# Editing a minibinder against a mycobacterial HEPN domain protein

The starting design is a 66-residue minibinder with two helices joined by loops and a short strand. It sits against a HEPN domain-containing protein from Mycobacteriaceae, spanning a helical surface and the strand beside it.

Target sequence: TCRDGSKYHVALELYVAHLTEQQARVRFILLVIAMEALADKSPKHQVALDLLTRWKQELETEKVKYNDPSEEYYSLQALSNEIDFRGEDSIGNQIRKLFAGLPGTSDEERAELQRRAVRVYHKRSKLVHDGFLPPEELPGLEAEARELLETLFLAAIQQSKPADDRFRIEIEDPPGPRS

Starting binder sequence: DEALGRELLAAIRDFAAALREARASGRDEVADPRLVVPFTGDERVLRAAIRAIRRQVRRLRRRLRR

Modelled complex:
């Protein structure tokens, strides 16, 4: 089976970066971005996609009533472009789905992990949008995000087939004076 | 298997701490090492990776003490 090792390399790099980062806000954001890197793009449910398709058709019919260029045309084109992107699930829901699919966990455990993932993502969105989270919340949010990401890493290890391990950690020593 | 994965994560954390200490010294001659972690359930591979990471942690920490 095909395994996307590049997603895990990216997520691992972000995980290591957060461990070396001094600012709590940045550590939290890096952890959530790491989970986002692991998430698969997914479409909305077919019910929503059907509605978007219908709205797109109606929009295109309306758009042809106006000249290109006009303010009406540009506004309708902008709305049409937004509809094109609405077919994918939100990033938060994509992250949630990472935990819905975990093997070897109980339904109750998966539900709890999903609730935690949704909460963590909402707080990251609030931080990005408002520029602020209460500082007393950050340590708990960072710890929670770290635990969620580590759960995903452990699950990936448990599910994986053998991976290419030919790349090793290497530190170059300068040549010694005697040699 | 889950215990070994947790041991791997602990080794990665130790590596990040050692790297942070090395960067804070300001005079580290070591190029920034890249961590390569096999995401596999093969216990032999995981144990080898853990040992390799721990060797790098020791190398980093020895250099800081000099």
């Amino acid at each position: 089976t095909c395994r996307d090792g590049s997603k895990y390399h990216v997520a691992l790099e972000l995980y290591v970066a957060h461990l070396t980062e001094q600012q709590a806000r940045v550590r939290f954001i890096l952890l959530v971005i790491a989970m986002e890197a692991l998430a698969d793009k997914s479409p909305k449910h077919q019910v929503a996609l059907d509605l978007l398709t219908r709205w797109k058709q109606e929009l295109e019919t309306e758009k042809v009533k106006y000249n290109d260029p006009s303010e009406e045309y540009y506004s309708l084109q902008a709305l049409s472009n937004e509809i094109d992107f609405r077919g994918e699930d939100s990033i938060g829901n994509q992250i949630r789905k990472l935990f819905a699919g975990l093997p070897g966990t109980s339904d109750e455990e998966r539900a709890e992990l999903q609730r935690r993932a949704v909460r963590v993502y909402h707080k990251r969105s609030k931080l990005v949008h408002d520029g602020f989270l209460p500082p007393e919340e950050l340590p708990g949010l960072e710890a929670e995000a770290r635990e969620l990401l580590e759960t995903l890493f452990l699950a990936a290890i448990q599910q994986s087939k053998p991976a290419d391990d030919r790349f090793r950690i290497e530190i170059e020593d300068p040549p010694g004076p005697r040699s | 298997d889950e215990a070994l994965g947790r041991e791997l994560l602990a080794a990665i954390r130790d590596f990040a701490a050692a790297l942070r200490e090395a960067r804070a010294s300001g005079r580290d001659e070591v190029a920034d090492p890249r961590l390569v972690v096999p995401f596999t359930g093969d216990e032999r591979v995981l144990r080898a990776a853990i040992r390799a990471i721990r060797r790098q942690v020791r190398r980093l920490r020895r250099r800081l003490r000099r």

On the binder's first helix, Arg6 and Leu9 rest against target Leu154, Ile12 meets target Tyr15, and Arg13 and Ala16 cover target Leu19. Arg13 also forms a salt bridge with target Glu150. Just past the binder's strand, Phe39 lies in a hydrophobic pocket formed by target Tyr8, Leu12, Phe153, Ala156 and Ile157. The second helix touches target Ile157, Ile169 and Ile171.

All structures and effects on binding described here come from a predictive model's assessment of the interface, not from measurement. Each variant is built on and compared with the reference, the best design so far.

## 1. R13E/R23S

Binder Arg13 pairs with target Glu150, while Arg23 only grazes target Thr20. With both replaced, predicted affinity falls. The variant has no reliable placement, so its contacts are unknown. Repulsion between the new glutamate and target Glu150 is plausible, although R23S may contribute.

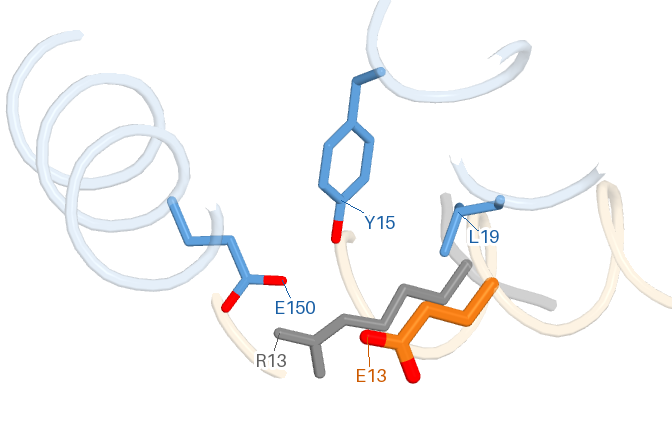
R13E, with the old side chain in gray, the new one in orange, and target Tyr15, Leu19 and Glu150 in blue. Throughout, dashed lines are the polar contacts of just the one model drawn; the text counts only contacts that most of the models share.

## 2. P33A/F39R

Binder Pro33 is a loop residue without a consistent target contact, whereas Phe39 fills the hydrophobic pocket. The pair gives a large predicted loss and leaves the binding position uncertain. Burying a charge in that pocket is probably costly, but the edits are not tested separately.

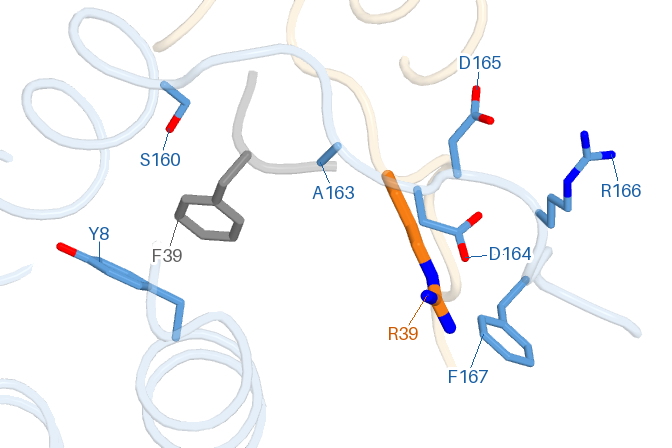
F39R laid onto the reference pose, near target Tyr8, Ser160, Asp165 and Phe167.

## 3. E2D/T40Y

Binder Glu2, at the start of the first helix, brushes target Leu154, and loop residue Thr40 skims target Ile157 and Ser160 through Ala163. The modelled interaction gets stronger.

Asp2 hydrogen-bonds to target Gln158, and Tyr40 lies against target Ser160 and Asp165. The backbone bond to target Ser160 passes from binder Phe39 to Gly41. Either new side chain could explain the gain, and both enter the reference.

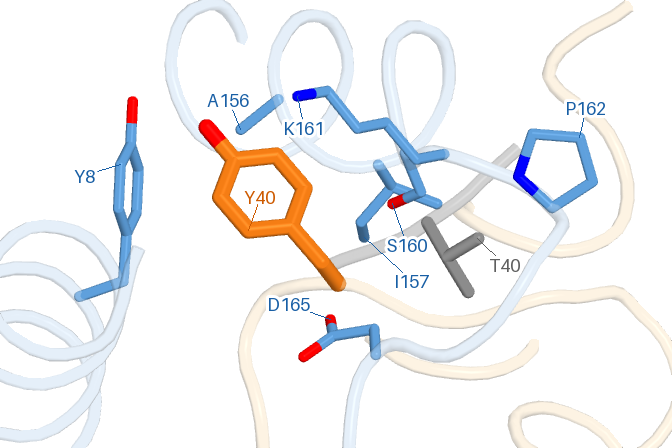
T40Y beside target Ile157, Ser160, Lys161, Pro162 and Asp165.

## 4. A31M

Ala31, in a binder loop, touches target Pro174. Methionine here is predicted to be neutral. It finds no lasting partner, which suggests that this peripheral contact matters little. The reference keeps alanine.

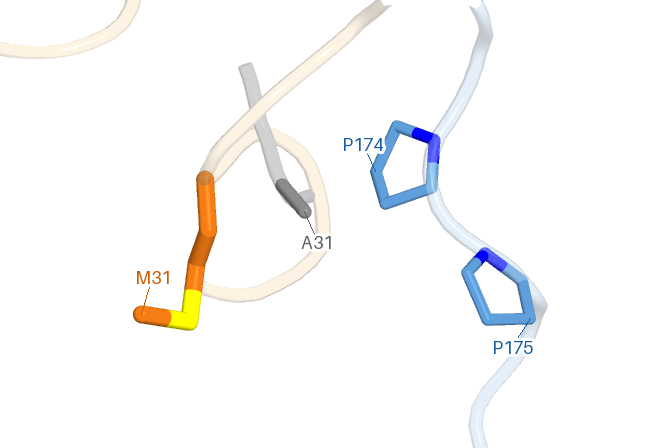
A31M near target Pro174 and Pro175.

## 5. L9Y/R34E

Binder Leu9 lies against target Glu150 and Leu154. On the binder's strand, Arg34 forms a salt bridge with target Glu13 and touches target Glu172. Predicted affinity falls sharply, and no dependable arrangement emerges. Tyrosine may crowd the contact between the helices, while glutamate may repel the arginine's acidic partners.

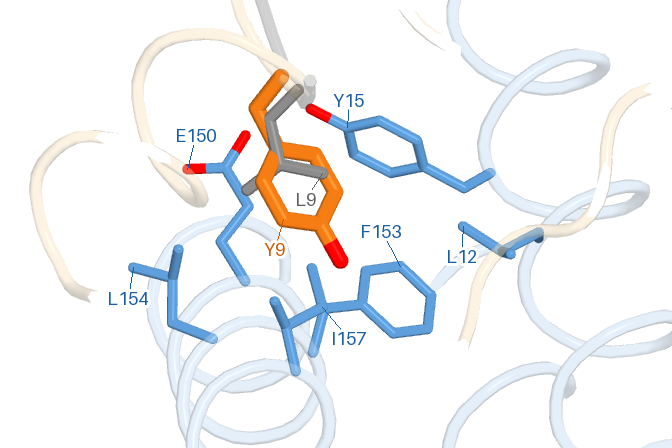
L9Y laid onto the reference pose, among target Tyr15, Glu150, Phe153 and Leu154.

## 6. P33R/Y40T

Binder Pro33 makes only glancing contact with target Ile171. Tyr40, which rests on target Ser160 and Asp165, returns to threonine. The result is a predicted gain.

The binder shifts, and Arg33 makes a backbone hydrogen bond with target Ile171 and a salt bridge with target Asp173. Binder Phe39 recovers contacts with target Phe153, Ala156 and Ser160, although other contacts go, including binder Arg34's salt bridge. Proline lacks a backbone NH, so replacing it plausibly extends the strand pairing, but the reversion may also help. The reference now carries E2D/P33R.

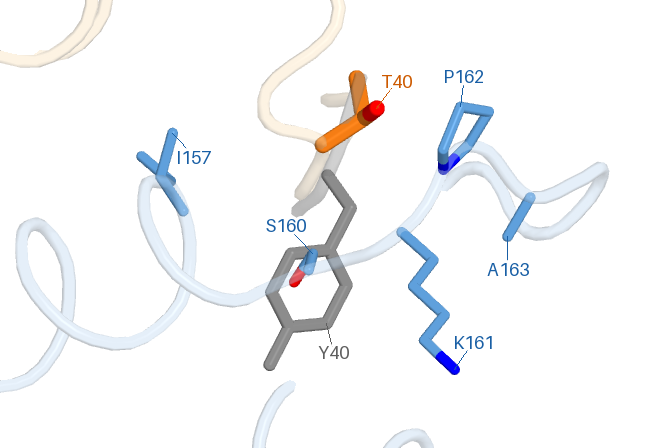
Y40T, with the old binder laid onto the new pose, beside target Ile157 and Ser160 through Ala163.

## 7. A16L/P38R

Binder Ala16 sits against target Leu19, and strand residue Pro38 just reaches target Arg166. Together the edits are predicted to be strongly deleterious, and the binder cannot be placed with confidence. Leucine may be too bulky for the alanine's space, or the new arginine may repel target Arg166.

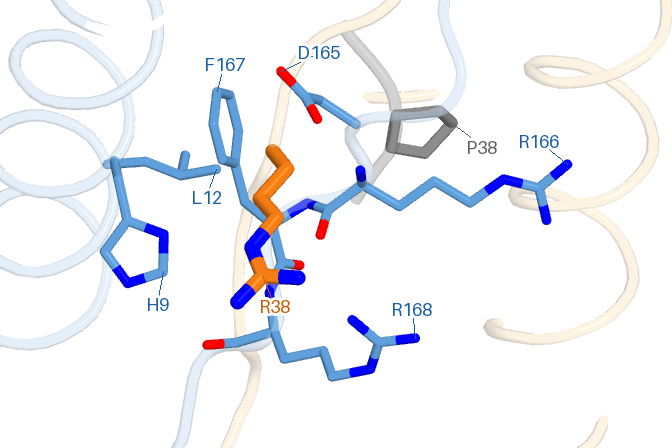
P38R laid onto the reference pose, near target His9, Arg166, Phe167 and Arg168.

## 8. R13I

Binder Arg13 lays its chain across target Leu19 and its charged tip against target Glu150. This single edit brings a large predicted loss, with no trustworthy pose to inspect. Isoleucine branches close to the backbone and has no polar group, so it probably suits this partly polar site poorly.

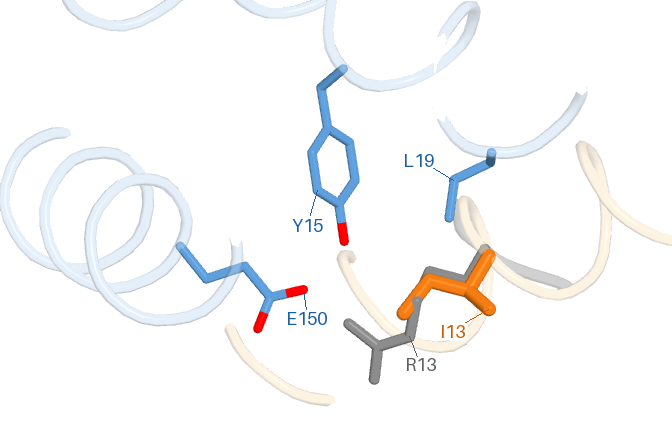
R13I with target Tyr15, Leu19 and Glu150.

## 9. R13L/L19Q

Binder Arg13, the partner of target Glu150, changes along with the binder's own Leu19, which touches target Ile171. The modelled interaction gets much weaker.

The binder adopts a different pose, with Leu13 against target Tyr15, Phe153 and Leu154, and Gln19 bonded to the backbone of target Leu19. Exchanging polar and hydrophobic character at these positions may favor a poorer placement of the helix.

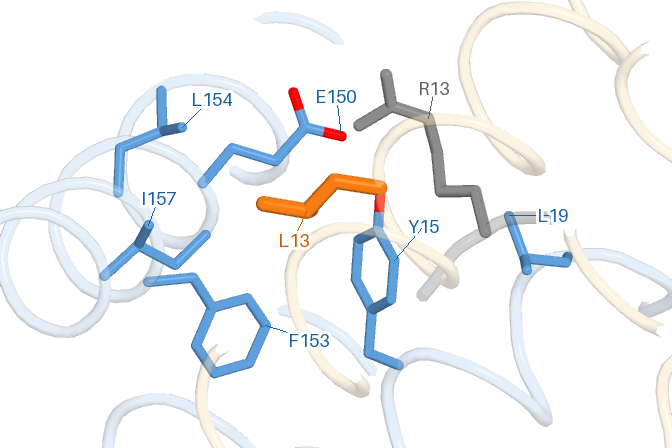
R13L among target Tyr15, Leu19, Glu150, Phe153 and Leu154.

## 10. L35K/F39V

Binder Leu35 pairs its backbone with target Ile169, and Phe39 occupies the pocket, which now includes target Phe167. Predicted affinity is far lower.

The strand pairing slips by two residues: binder Lys35 bonds to target Ile171, and Val39 to target Phe167. Binder Val37 loses target Leu12. Valine may be too short to anchor the pocket, though the lysine could also drive the slip.

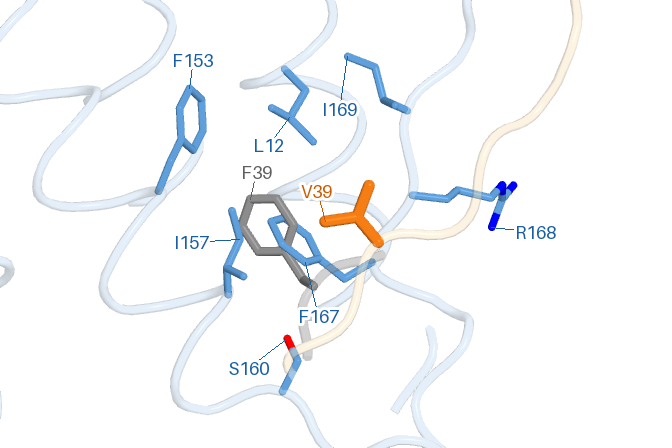
F39V with target Leu12, Ile157, Phe167 and Ile169.

## 11. V37I

On the binder's strand, Val37 touches target Leu12 and Ile169 and pairs its backbone with target Phe167. Adding one carbon lowers predicted affinity. Isoleucine keeps the same partners, so the contacts do not explain the loss.

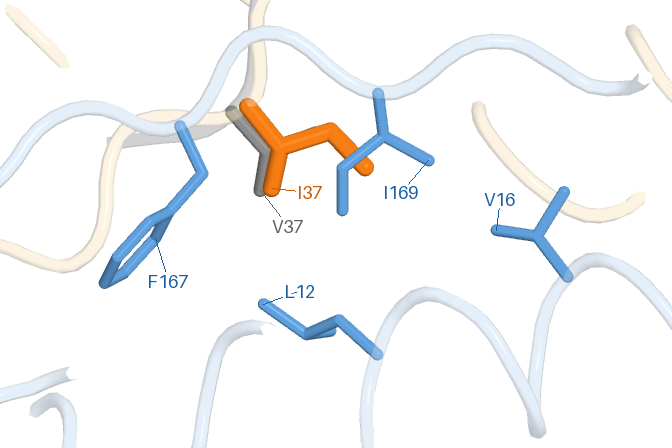
V37I among target Leu12, Val16, Phe167 and Ile169.

## 12. R13N/G41S

Binder Arg13 forms the salt bridge with target Glu150, and loop residue Gly41 shares a backbone hydrogen bond with target Ile157. Predicted affinity is essentially unchanged.

Asn13 still touches target Leu19 and hydrogen-bonds to target Tyr15, while Ser41 bonds to the backbone of target Ser160. These bonds may offset those lost, suggesting that the salt bridge is replaceable. Neither edit is kept.

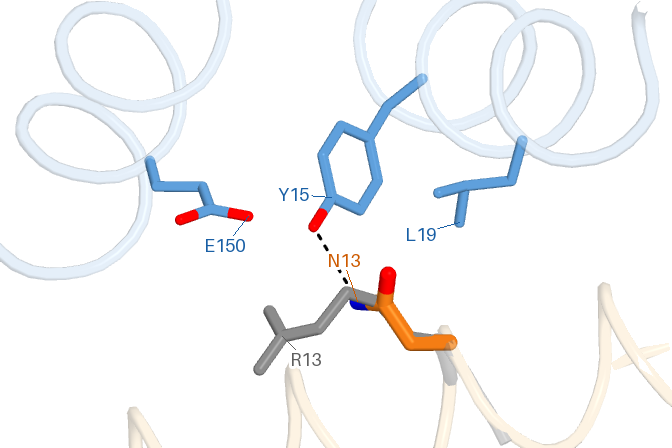
R13N beside target Tyr15, Leu19 and Glu150.

## 13. R23V/V36W

In the reference, binder Arg23 hydrogen-bonds to target Thr20 and forms a salt bridge with target Asp173, while Val36 leans on target Arg166. A large predicted loss follows the edits.

Val23 touches only target Pro174, and Trp36 keeps the old valine's partner. Losing the polar contacts is a likely cause, though the bulky tryptophan may carry its own cost.

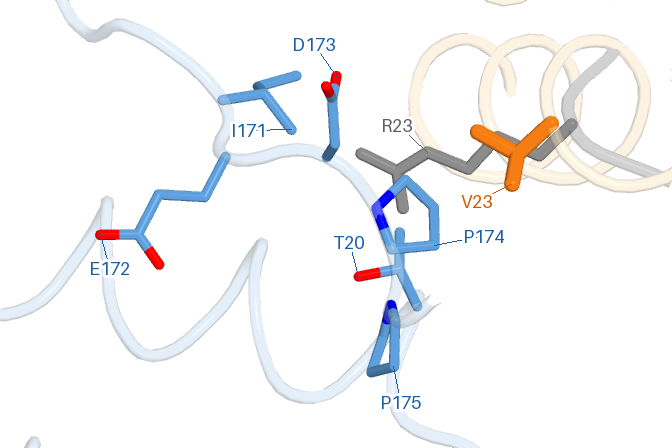
R23V near target Thr20, Glu172, Asp173 and Pro174.

## 14. L9M/R33L

Binder Leu9 contacts target Glu150 and Leu154, and Arg33 links to target Ile171 and Asp173. The modelled interaction becomes far weaker, and the pose is unresolved. Leucine cannot replace the arginine's salt bridge, and flexible methionine may fit less well between the helices, but their effects cannot be separated.

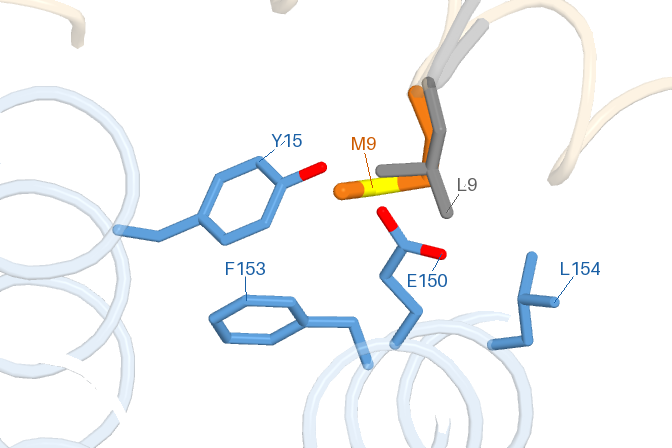
L9M with target Tyr15, Glu150, Phe153 and Leu154.

## 15. F39L

Binder Phe39 contacts target Tyr8, Leu12, Phe153, Ala156, Ile157 and Phe167, and its backbone bonds to target Ser160. With leucine, predicted affinity rises.

Leu39 keeps target Tyr8, Leu12, Ile157 and Phe167, and its backbone now pairs with target Asp165. The smaller side chain may fill enough of the pocket while letting the backbone settle beside the target's strand. F39L joins the reference.

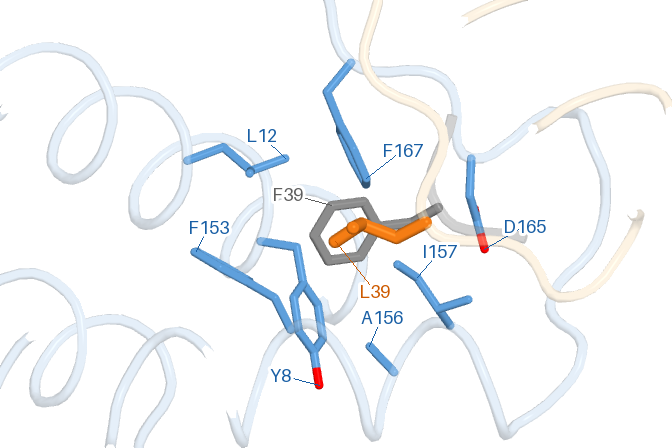
F39L among target Tyr8, Leu12, Ile157, Asp165 and Phe167.

## 16. R33Y

Binder Arg33 holds target Ile171 through its backbone and target Asp173 through its side chain. Tyrosine is predicted to be strongly deleterious.

The binder shifts, Tyr33 lands on target Val16, and the backbone bond between binder Leu35 and target Ile169 disappears. Binder Leu19 also leaves target Ile171. The arginine's charge pairing probably helps hold this end of the strand in place.

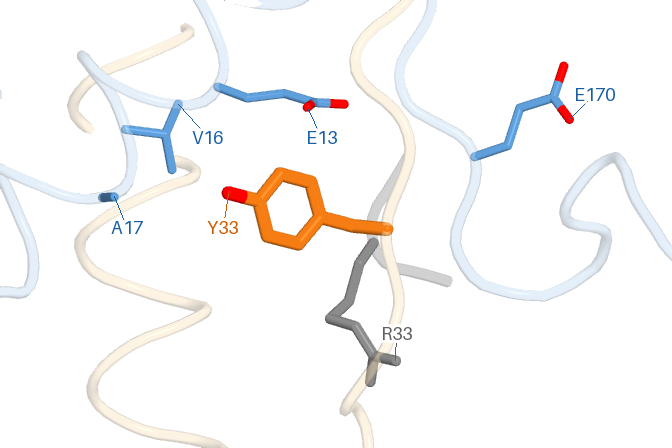
R33Y, with the old binder laid onto the new pose, near target Glu13, Val16, Ala17 and Glu170.

## 17. R13Q/A16R

Binder Arg13 and Ala16 both touch target Leu19, and Arg13 also pairs with target Glu150. Predicted affinity falls steeply.

Gln13 hydrogen-bonds to target Tyr15 and Glu150. Arg16 reaches across target Val16, Leu19, Thr20 and Ile171 to form a salt bridge with target Asp173, which binder Arg33 loses. Competition for that aspartate may outweigh the added contacts, although R13Q could share responsibility.

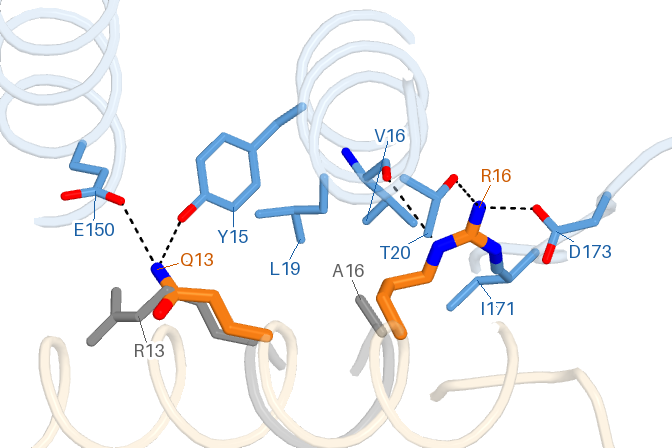
R13Q/A16R with target Tyr15, Leu19, Thr20, Glu150, Ile171 and Asp173.

## What the target wants from a binder

The best design is variant 15, carrying E2D/P33R/F39L. Its interface is confidently modelled, and its predicted affinity is far higher than that of the start.

Final binder sequence: DDALGRELLAAIRDFAAALREARASGRDEVADRRLVVPLTGDERVLRAAIRAIRRQVRRLRRRLRR

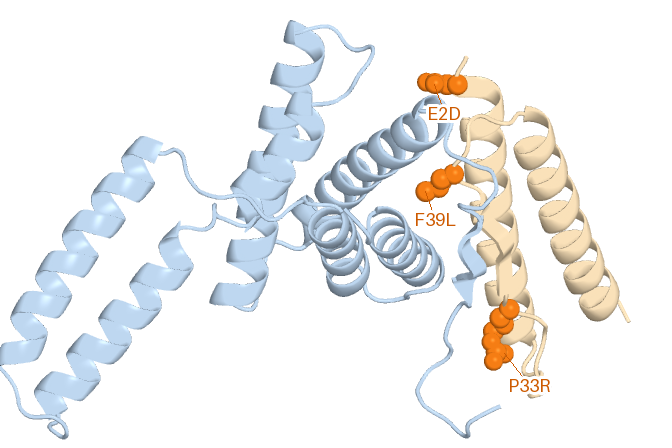
The final complex, with the target in pale blue, the binder in pale orange and the side chains changed by E2D/P33R/F39L as orange spheres.

The predictions favor a binder whose backbone pairs along the target's strand, with binder positions 33, 35, 37 and 39 facing target Ile171, Ile169, Phe167 and Asp165. At one end, they prefer leucine over phenylalanine at binder position 39, in the hydrophobic pocket. At the other, they favor binder Arg33, which shares target Asp173 with binder Arg23. Between these ends, valine does better than isoleucine at binder position 37.

On the binder's first helix, the favored design keeps Leu9 against target Leu154, a small Ala16 against target Leu19, and its own Leu19 against target Ile171. Binder position 13 appears to need a polar, non-acidic side chain: arginine, or asparagine when accompanied by G41S. Binder Asp2 adds a hydrogen bond to target Gln158, though its separate contribution is untested.

The predictions disfavor isoleucine at binder position 13 and tyrosine at 33. Less certainly, because the edits come in pairs, they argue against a charged or undersized residue in the pocket, extra bulk at binder positions 9 and 16, acidic residues facing the target's glutamates, and new contacts that displace existing ones at the ends of the strand.